The target is a bacterial putative mitomycin resistance protein.

Target sequence: MNPSKVTRSQVRKLTDLPNIGKAVARDLNLIGISMPEQIAGRCPLEMYRDLCEMTDIIQDPCVIDVFMSVTSFMSGNDAQPWWHFTAERKRLLAGASRHRRARTEDA

Starting nanobody, numbered sequentially along the chain: QLQLVESGGGLVQAGGSLRLSCTASGSTHIMGWFRQGPGKEREFVAVIRVRKGITYYVDSVKGRFTISRDNAKNTLYLQMNSLKSEDTAVYYCAALTPENRTDYYWGKGTRVTVSS

Predicted structure:
């Protein structure tokens, strides 16, 4: 749903969440998420990693931005466009490289 | 190009069991079950990663439904136990192929009716 149209009290299904259309909702199903409540407290980078493993492809990094947008919303923050999270995602990935990121060639 | 043919739907009493089958005409990467209840949108039920056997379920069916696959027959199963009236739906087989891992192929569906 367009973030500007999201009403917190009306969120019942995945497609009621900011930046989530039918295609992304089905991606969330692939990682065991079927209801908005299951997103609360999840880590966007772990969700992205799980999706890449489940699909056996390296997903577009902006998928992390979308996941950040919905985890932020479920923690109580305002709905925002996914591209507002790009800078934070790049910082997180820079920090994660210090832990020798898991080898993608094994996926 | 991929064809998915479901079978095993029917009328069953609450508390009963039913097994759905889905035969695929070619190779699959991920297979799953979705359902559409009366007046509702199509909803996720269960998914299996064909080669690795990783499974996920919607919470409302955990402990009651089991997704499985017979690799020799290229057939997906959904064992449904402890059926409830809210499980009444048309159940659709869905698949992603090794060549297309983003757009689902869909079967035509099989109807399950749970009566009290």
């Amino acid at each position: 749903m367009n973030p500007s149209k999201v009403t917190r009290s009306q969120v019942r299904k995945l497609t009621d969440l900011p930046n989530i259309g039918k295609a992304v909702a089905r991606d969330l199903n692939l990682i065991g998420i079927s209801m908005p409540e299951q997103i609360a407290g999840r880590c966007p980078l772990e969700m992205y990693r799980d999706l890449c493993e489940m699909t056996d492809i390296i997903q577009d990094p902006c998928v992390i931005d979308v996941f950040m947008s919905v985890t932020s919303f479920m923690s109580g923050n305002d709905a925002q466009p996914w591209w507002h999270f790009t800078a934070e995602r790049k910082r997180l990935l820079a920090g994660a490289s210090r832990h020798r990121r898991a080898r993608t060639e094994d996926a | 190009q991929l064809q998915l043919v479901e079978s095993g739907g029917g009328l069953v009493q609450a508390g009963g069991s039913l097994r759905l089958s889905c035969t695929a005409s070619g190779s699959t990467h991920i297979m799953g079950w979705f359902r559409q209840g009366p007046g509702k949108e199509r909803e996720f039920v269960a998914v299996i990663r064909v080669r690795k056997g990783i499974t996920y379920y919607v919470d409302s069916v955990k402990g009651r439904f089991t997704i499985s696959r017979d690799n020799a027959k290229n057939t997906l199963y959904l064992q449904m136990n402890s059926l409830k009236s809210e499980d009444t739906a048309v159940y659709y087989c869905a698949a992603l192929t090794p060549e297309n891992r983003t757009d689902y192929y869909w079967g035509k569906g099989t109807r399950v009716t749970v009566s009290s």

All structures and binding effects described here are computed predictions, and none has been measured.

## Round 1: Positions 101 to 104

The starting nanobody, the first reference, receives Arg101→Leu/Thr102→Asp/Asp103→Glu/Tyr104→Glu. Arg101 hydrogen-bonds to the backbone of target Thr55 and Asp56, forms a salt bridge with Asp56 and rests against Ile57. Tyr104 lies against target Arg26, while binder Thr102 and Asp103 have no stable partner.

The combination is expected to hurt and is dropped. Leu101 keeps the Ile57 contact and bonds through its backbone to target Arg26, which Glu104 still meets. Losing arginine's polar contacts may contribute, but the four mutations cannot be separated.

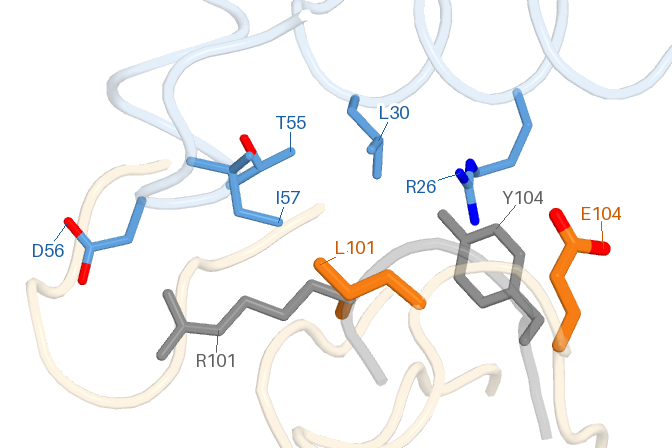
Arg101→Leu and Tyr104→Glu near target Arg26, Thr55, Asp56 and Ile57, with old side chains gray, new ones orange and target residues blue. In every panel, a dashed line is a polar contact in that particular model; the text follows the consensus of the predictions, so the two can differ.

## Round 2: Positions 47, 56, 101 and 104

Next comes Val47→Trp/Tyr56→Phe/Arg101→Asn/Tyr104→Lys. Val47 and Tyr56 both cover target Leu30 and Met54, and the tyrosine also reaches target Ile31 and Gly32. Arg101 and Tyr104 have the contacts just described.

The result is a large predicted loss, with no reliable placement of the nanobody. Tryptophan may crowd a hydrophobic patch that valine fits, though three other contact residues also change.

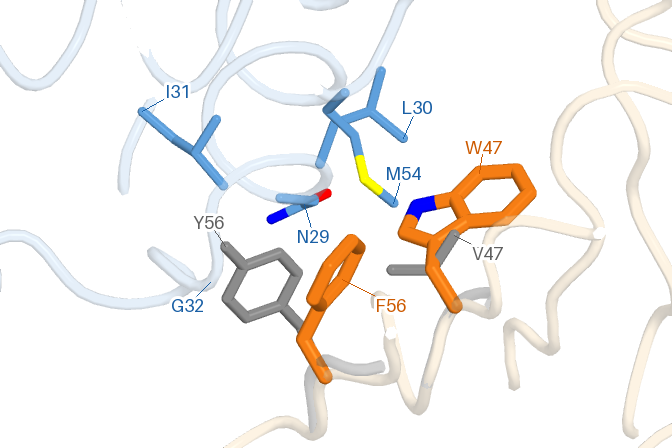
Tyr56→Phe and Val47→Trp, overlaid on the reference pose, with target Leu30, Ile31, Gly32 and Met54.

## Round 3: Positions 30 and 54

Ile30→Val/Ile54→Pro shrinks two binder side chains that sit against target Met54. Ile30 also touches target Leu30.

This pair is expected to help and becomes the reference. Both new residues still meet Met54, and binder His29 gains a hydrogen bond to its backbone, although Val30 draws back from Leu30. The smaller residues may let the binder settle differently around the methionine.

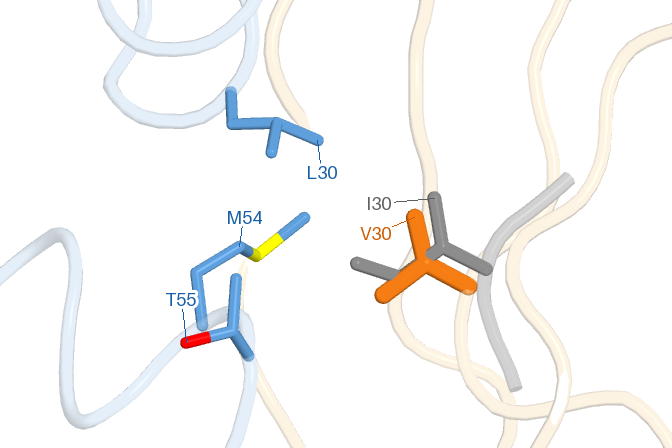
Ile30→Val beside target Leu30, Met54 and Thr55.

## Round 4: Positions 49 and 96

Arg49→Tyr/Leu96→Tyr introduces two aromatic rings. Arg49 bonds to the backbone of target Glu53, leans on Met54 and pairs with the charge of Asp56. Leu96 only grazes target Leu30 and Thr55.

A large loss is predicted, and no dependable complex emerges. Tyrosine cannot replace the salt bridge, and either ring may be too bulky.

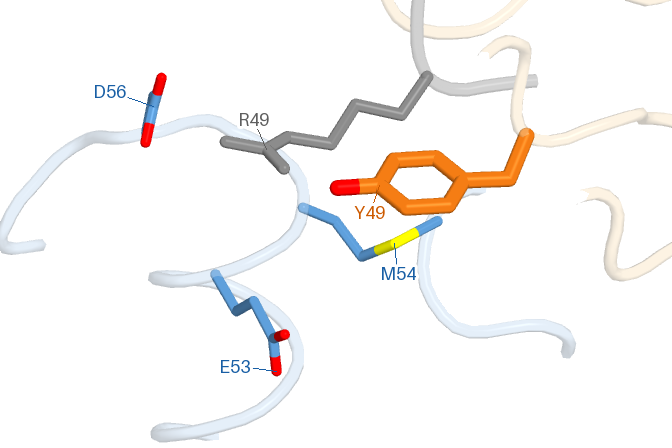
Arg49→Tyr with target Glu53, Met54 and Asp56.

## Round 5: Positions 56 and 104

In Tyr56→Phe/Tyr104→Ala, the tyrosine over target Leu30, Ile31 and Gly32 gives up its hydroxyl, and the one against target Arg26 its whole ring.

These mutations are expected to hurt badly, leaving the binding orientation uncertain. Alanine probably offers too little surface to Arg26, but the missing hydroxyl could matter too.

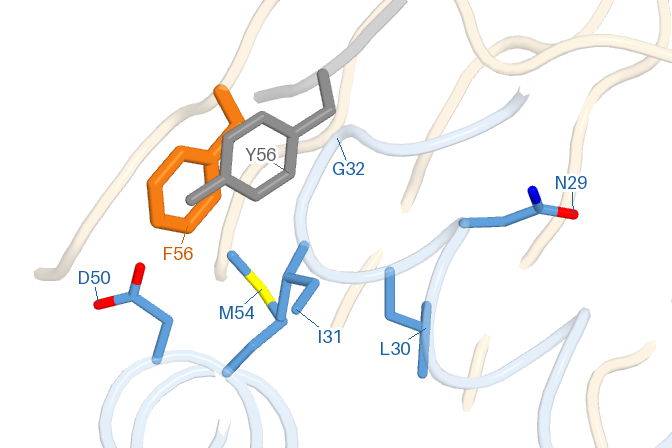
Tyr56→Phe near target Leu30, Ile31, Gly32, Asp50 and Met54.

## Round 6: Positions 49 and 101

Arg49→Ser/Arg101→Asn replaces two arginines that each form a salt bridge with target Asp56.

The predicted loss is large. Ser49 touches target Met54 and bonds to its backbone, and Asn101 meets target Ile57, but neither engages Asp56. Binder His29 also loses its bond to Met54. Leaving the aspartate short of polar partners is a plausible cause.

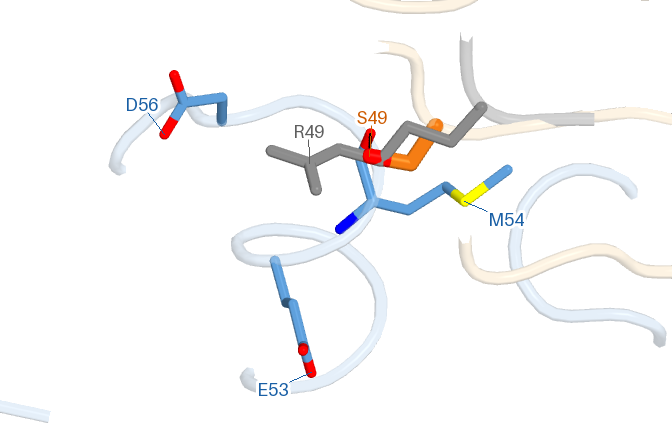
Arg49→Ser beside target Glu53, Met54 and Asp56.

## Round 7: Positions 30, 48, 49 and 56

This round tests Val30→Thr/Ile48→Tyr/Arg49→Val/Tyr56→Thr. Val30 and Arg49 rest on target Met54, which Ile48 merely brushes, and Tyr56 covers target Leu30 through Gly32.

The set is expected to hurt severely and yields no trustworthy pose. Removing an aromatic surface and the salt bridge from Arg49 together may be too disruptive.

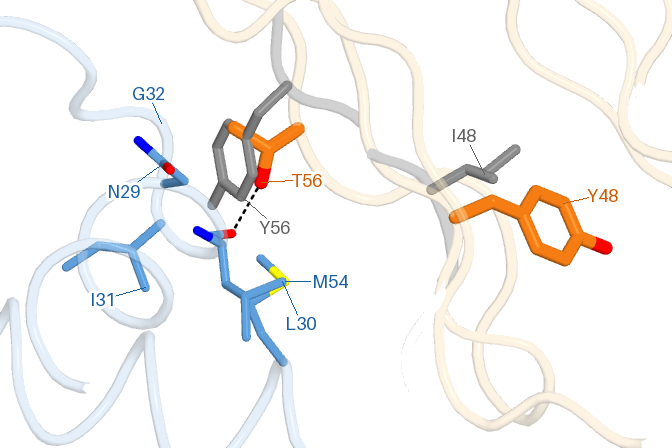
Tyr56→Thr and Ile48→Tyr with target Leu30, Ile31, Gly32 and Met54.

## Round 8: Positions 30 and 104

Val30→Thr/Tyr104→Pro alters residues that touch target Met54 and Arg26, respectively.

A large predicted loss follows, with the complex poorly defined. Threonine brings a hydroxyl to a nonpolar contact, while proline removes the aromatic ring and constrains the backbone. Either could be responsible.

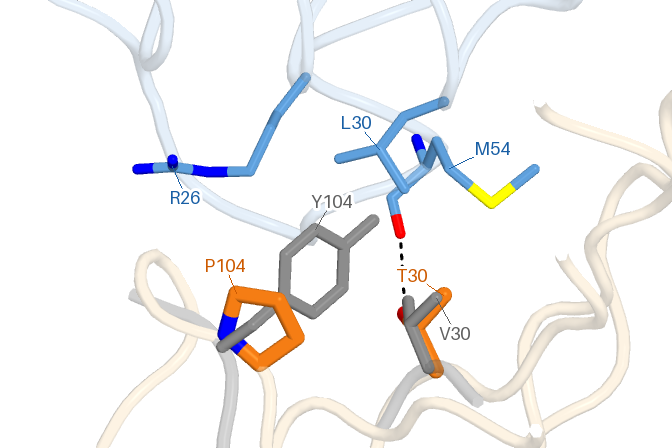
Val30→Thr and Tyr104→Pro near target Arg26, Leu30 and Met54.

## Round 9: Positions 49 and 102

The mutations are Arg49→His/Thr102→Tyr. Arg49 spans target Glu53, Met54 and Asp56, whereas Thr102 just reaches target Ile57.

Together they are expected to hurt greatly. His49 touches Met54 and hydrogen-bonds to Asp56, and Tyr102 lies against Ile57, but binder Pro54 slips off Met54. The new contacts may not repay that and the loss of arginine's salt bridge and backbone bond.

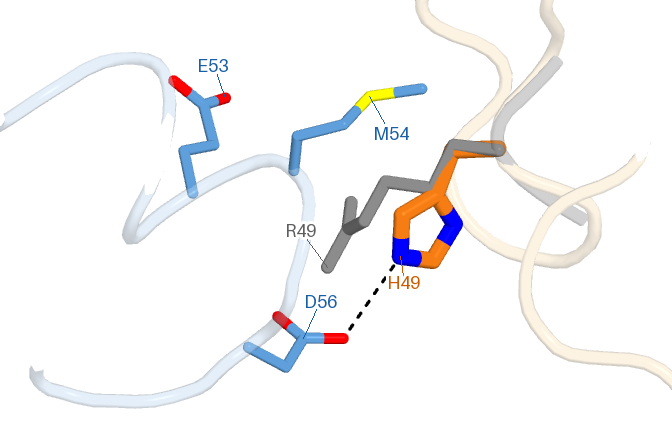
Arg49→His with target Glu53, Met54 and Asp56.

## Round 10: Positions 54 and 96

Pro54→Phe/Leu96→Gln changes the proline on target Met54 and the leucine at the edge of target Leu30 and Thr55.

The outcome is a large predicted loss, without a credible binding arrangement. Phenylalanine may need too much room, or polar glutamine may suit the neighborhood of Leu30 poorly.

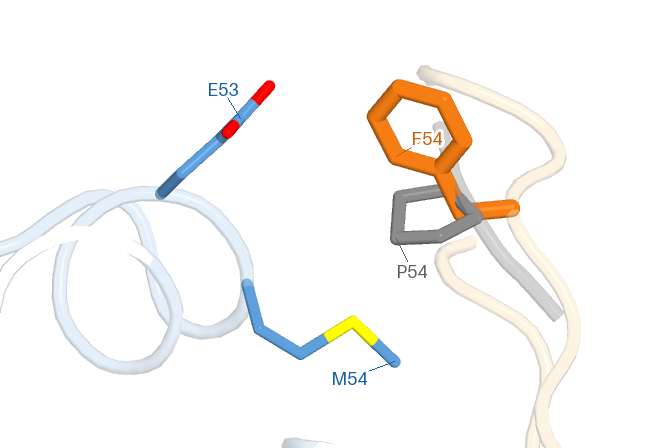
Pro54→Phe, overlaid on the reference pose, beside target Glu53 and Met54.

## Round 11: Positions 54 and 96 revisited

Pro54→Leu/Leu96→His varies the same contact with target Met54 and the same light touch on target Leu30 and Thr55.

This pair is also expected to hurt badly, and its pose is unresolved. Leucine resembles the starting isoleucine at binder position 54, so suspicion leans toward the polar histidine, though neither is tested alone.

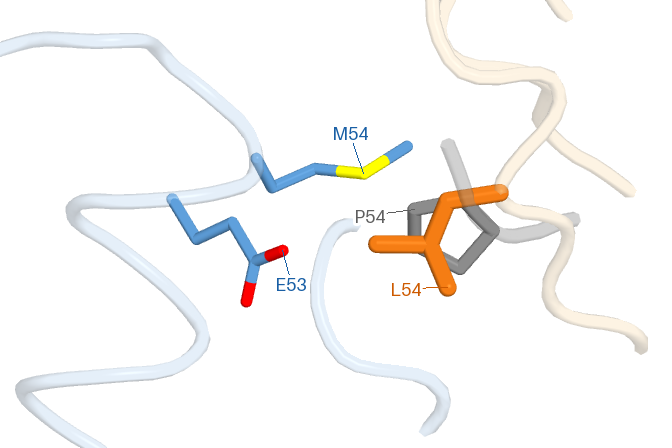
Pro54→Leu near target Glu53 and Met54.

## Round 12: Positions 47 and 104

Val47→Met/Tyr104→Glu lengthens a side chain touching target Met54 and makes the neighbor of target Arg26 acidic.

The predicted loss is large, and the nanobody cannot be placed with confidence. Glu104 still allows a defined complex in round 1, on a different background, which hints that binder position 47 has little room for methionine.

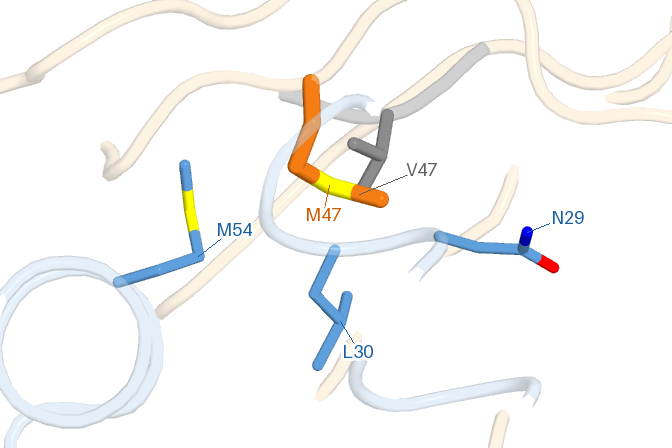
Val47→Met with target Asn29, Leu30 and Met54.

## Round 13: Positions 96 and 101

Leu96→Met/Arg101→Lys keeps each residue's chemical class. Leu96 skims target Leu30 and Thr55, and Arg101 engages target Thr55, Asp56 and Ile57.

The variant is a predicted loss, so the round 3 design remains the reference. Met96 only grazes Leu30. Lys101 keeps the Ile57 contact but none of arginine's polar bonds, and binder His29 loses its bond to target Met54. Positive charge alone appears insufficient at position 101.

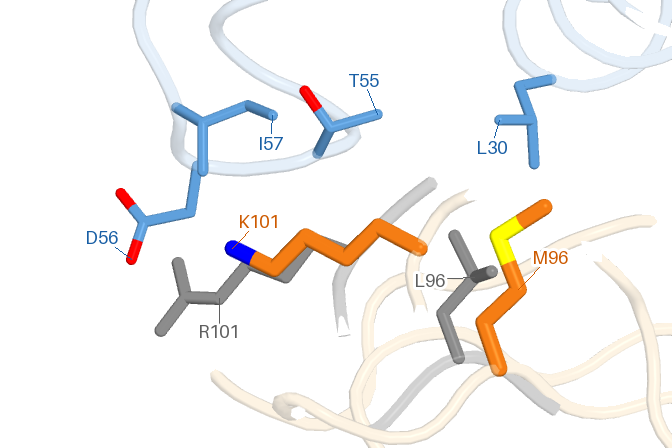
Arg101→Lys and Leu96→Met near target Leu30, Thr55, Asp56 and Ile57.

## Round 14: Positions 49, 54, 101 and 102

Arg49→Asn/Pro54→Ile/Arg101→Leu/Thr102→Lys replaces two arginines paired with target Asp56, the proline on target Met54 and the threonine brushing target Ile57.

The set brings a predicted gain and becomes the reference. Asn49 hydrogen-bonds to Asp56 and the Met54 backbone, the restored Ile54 covers target Glu53 and Met54, Leu101 meets Ile57, and Lys102 grazes target Arg26. Unmutated binder Lys52 now forms a salt bridge with Asp56 and bonds to the Glu53 backbone, while His29 and Val30 loosen their hold on Met54.

Unlike in round 6, Asp56 gains new partners as the arginines go, which may explain the difference. No single mutation can take the credit.

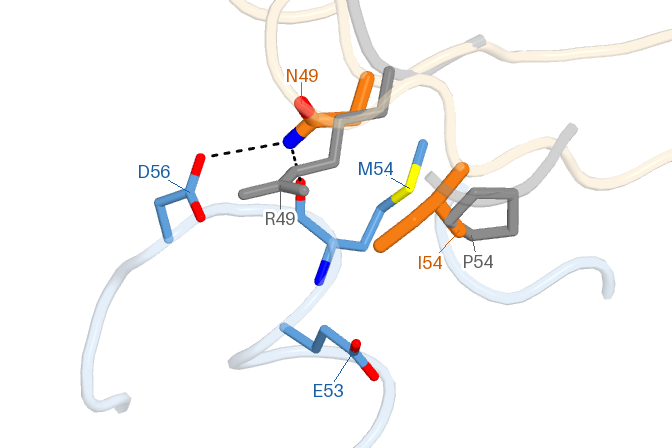
Arg49→Asn and Pro54→Ile with target Glu53, Met54 and Asp56.

## Round 15: Positions 49, 51, 101 and 103

Next is Asn49→Leu/Arg51→Gln/Leu101→Val/Asp103→Glu. Asn49 bonds to target Met54 and Asp56, and Arg51 forms a salt bridge with the latter. Leu101 touches target Ile57, and Asp103 lies just within reach of target Arg26.

The combination is expected to hurt severely, with no convincing pose. Leucine's side chain cannot hydrogen-bond and glutamine has no charge, so Asp56 probably loses support.

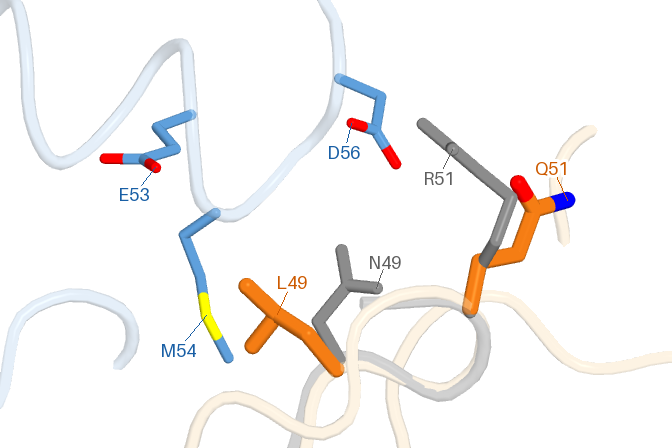
Asn49→Leu and Arg51→Gln, overlaid on the reference pose, near target Glu53, Met54 and Asp56.

## Round 16: Positions 49 and 56

Asn49→Asp/Tyr56→Phe largely preserves shape at two sites: the amide bonded to target Met54 and Asp56, and the ring over target Leu30, Ile31, Gly32 and Met54.

A large loss is predicted, and the binding mode becomes uncertain. The new aspartate may be repelled by target Asp56. However, every variant containing Phe56 loses its pose, so the hydroxyl may also matter.

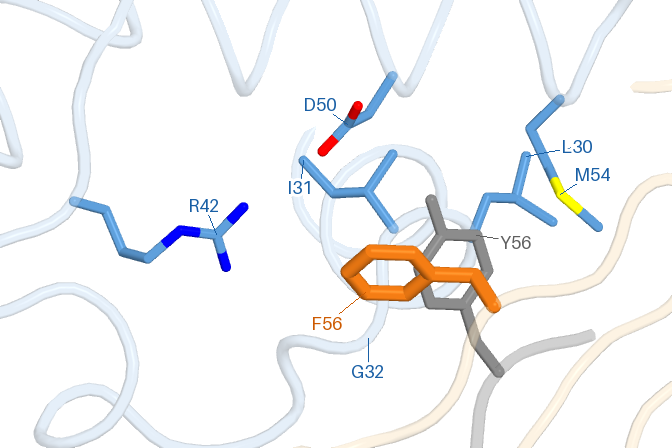
Tyr56→Phe with target Leu30, Ile31, Gly32, Arg42, Asp50 and Met54.

## Round 17: Positions 30 and 51

Val30→Ile/Arg51→Lys enlarges a residue that now only skims target Leu30 and Met54, and swaps one that forms a salt bridge with target Asp56.

The pair is expected to help and is kept. Ile30 nestles against target Leu30, Met54 and Thr55, while Lys51 has no lasting contact. Fuller hydrophobic packing is the likelier reason, although the mutations are not separated. Both round 3 mutations have now been reversed, suggesting that their value depends on their neighbors.

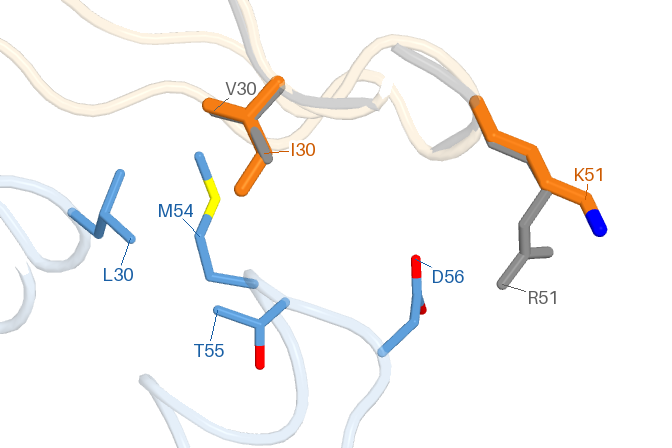
Val30→Ile and Arg51→Lys near target Leu30, Met54, Thr55 and Asp56.

## What the predictions favor

The round 17 design is the best overall, with a confidently modelled interface and a large predicted gain over the start. Its net mutations are Arg49→Asn/Arg51→Lys/Arg101→Leu/Thr102→Lys.

Final sequence: QLQLVESGGGLVQAGGSLRLSCTASGSTHIMGWFRQGPGKEREFVAVINVKKGITYYVDSVKGRFTISRDNAKNTLYLQMNSLKSEDTAVYYCAALTPENLKDYYWGKGTRVTVSS

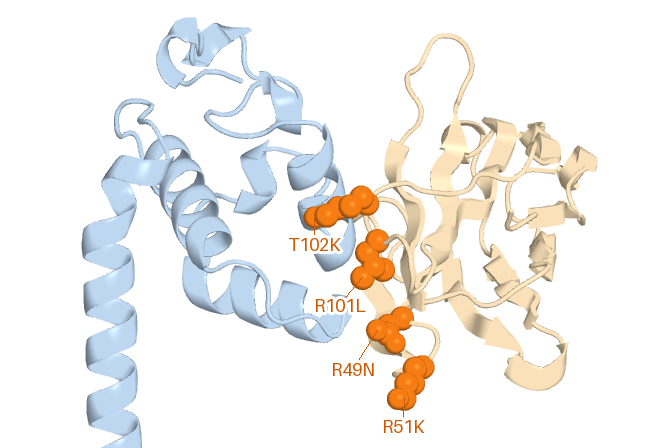
The whole final complex, with the target pale blue, the binder pale orange and side chains that differ from the start as orange spheres.

The predictions favor a close-fitting hydrophobic cover for target Leu30 and Met54, supplied by binder Ile30, Val47, Ile54, Tyr56 and Leu96. Beside it, binder Phe44 lies on target Asn29, Gly32 and Ser34, while Tyr104 and the backbone of Lys102 hold target Arg26.

The target stretch from Glu53 to Asp56 calls for hydrogen-bond donors to its backbone and a positive partner for the aspartate, roles filled by binder His29, Asn49 and Lys52. With those in place, a nonpolar leucine at binder position 101 appears sufficient against target Ile57.

Because mutations always come in groups, the cautions are inferences. The predictions argue against enlarging binder Val47, replacing Tyr56 or Tyr104, putting polar or aromatic residues at position 96, putting hydrophobic or acidic ones at position 49, and taking away the partners of target Asp56 without supplying new ones.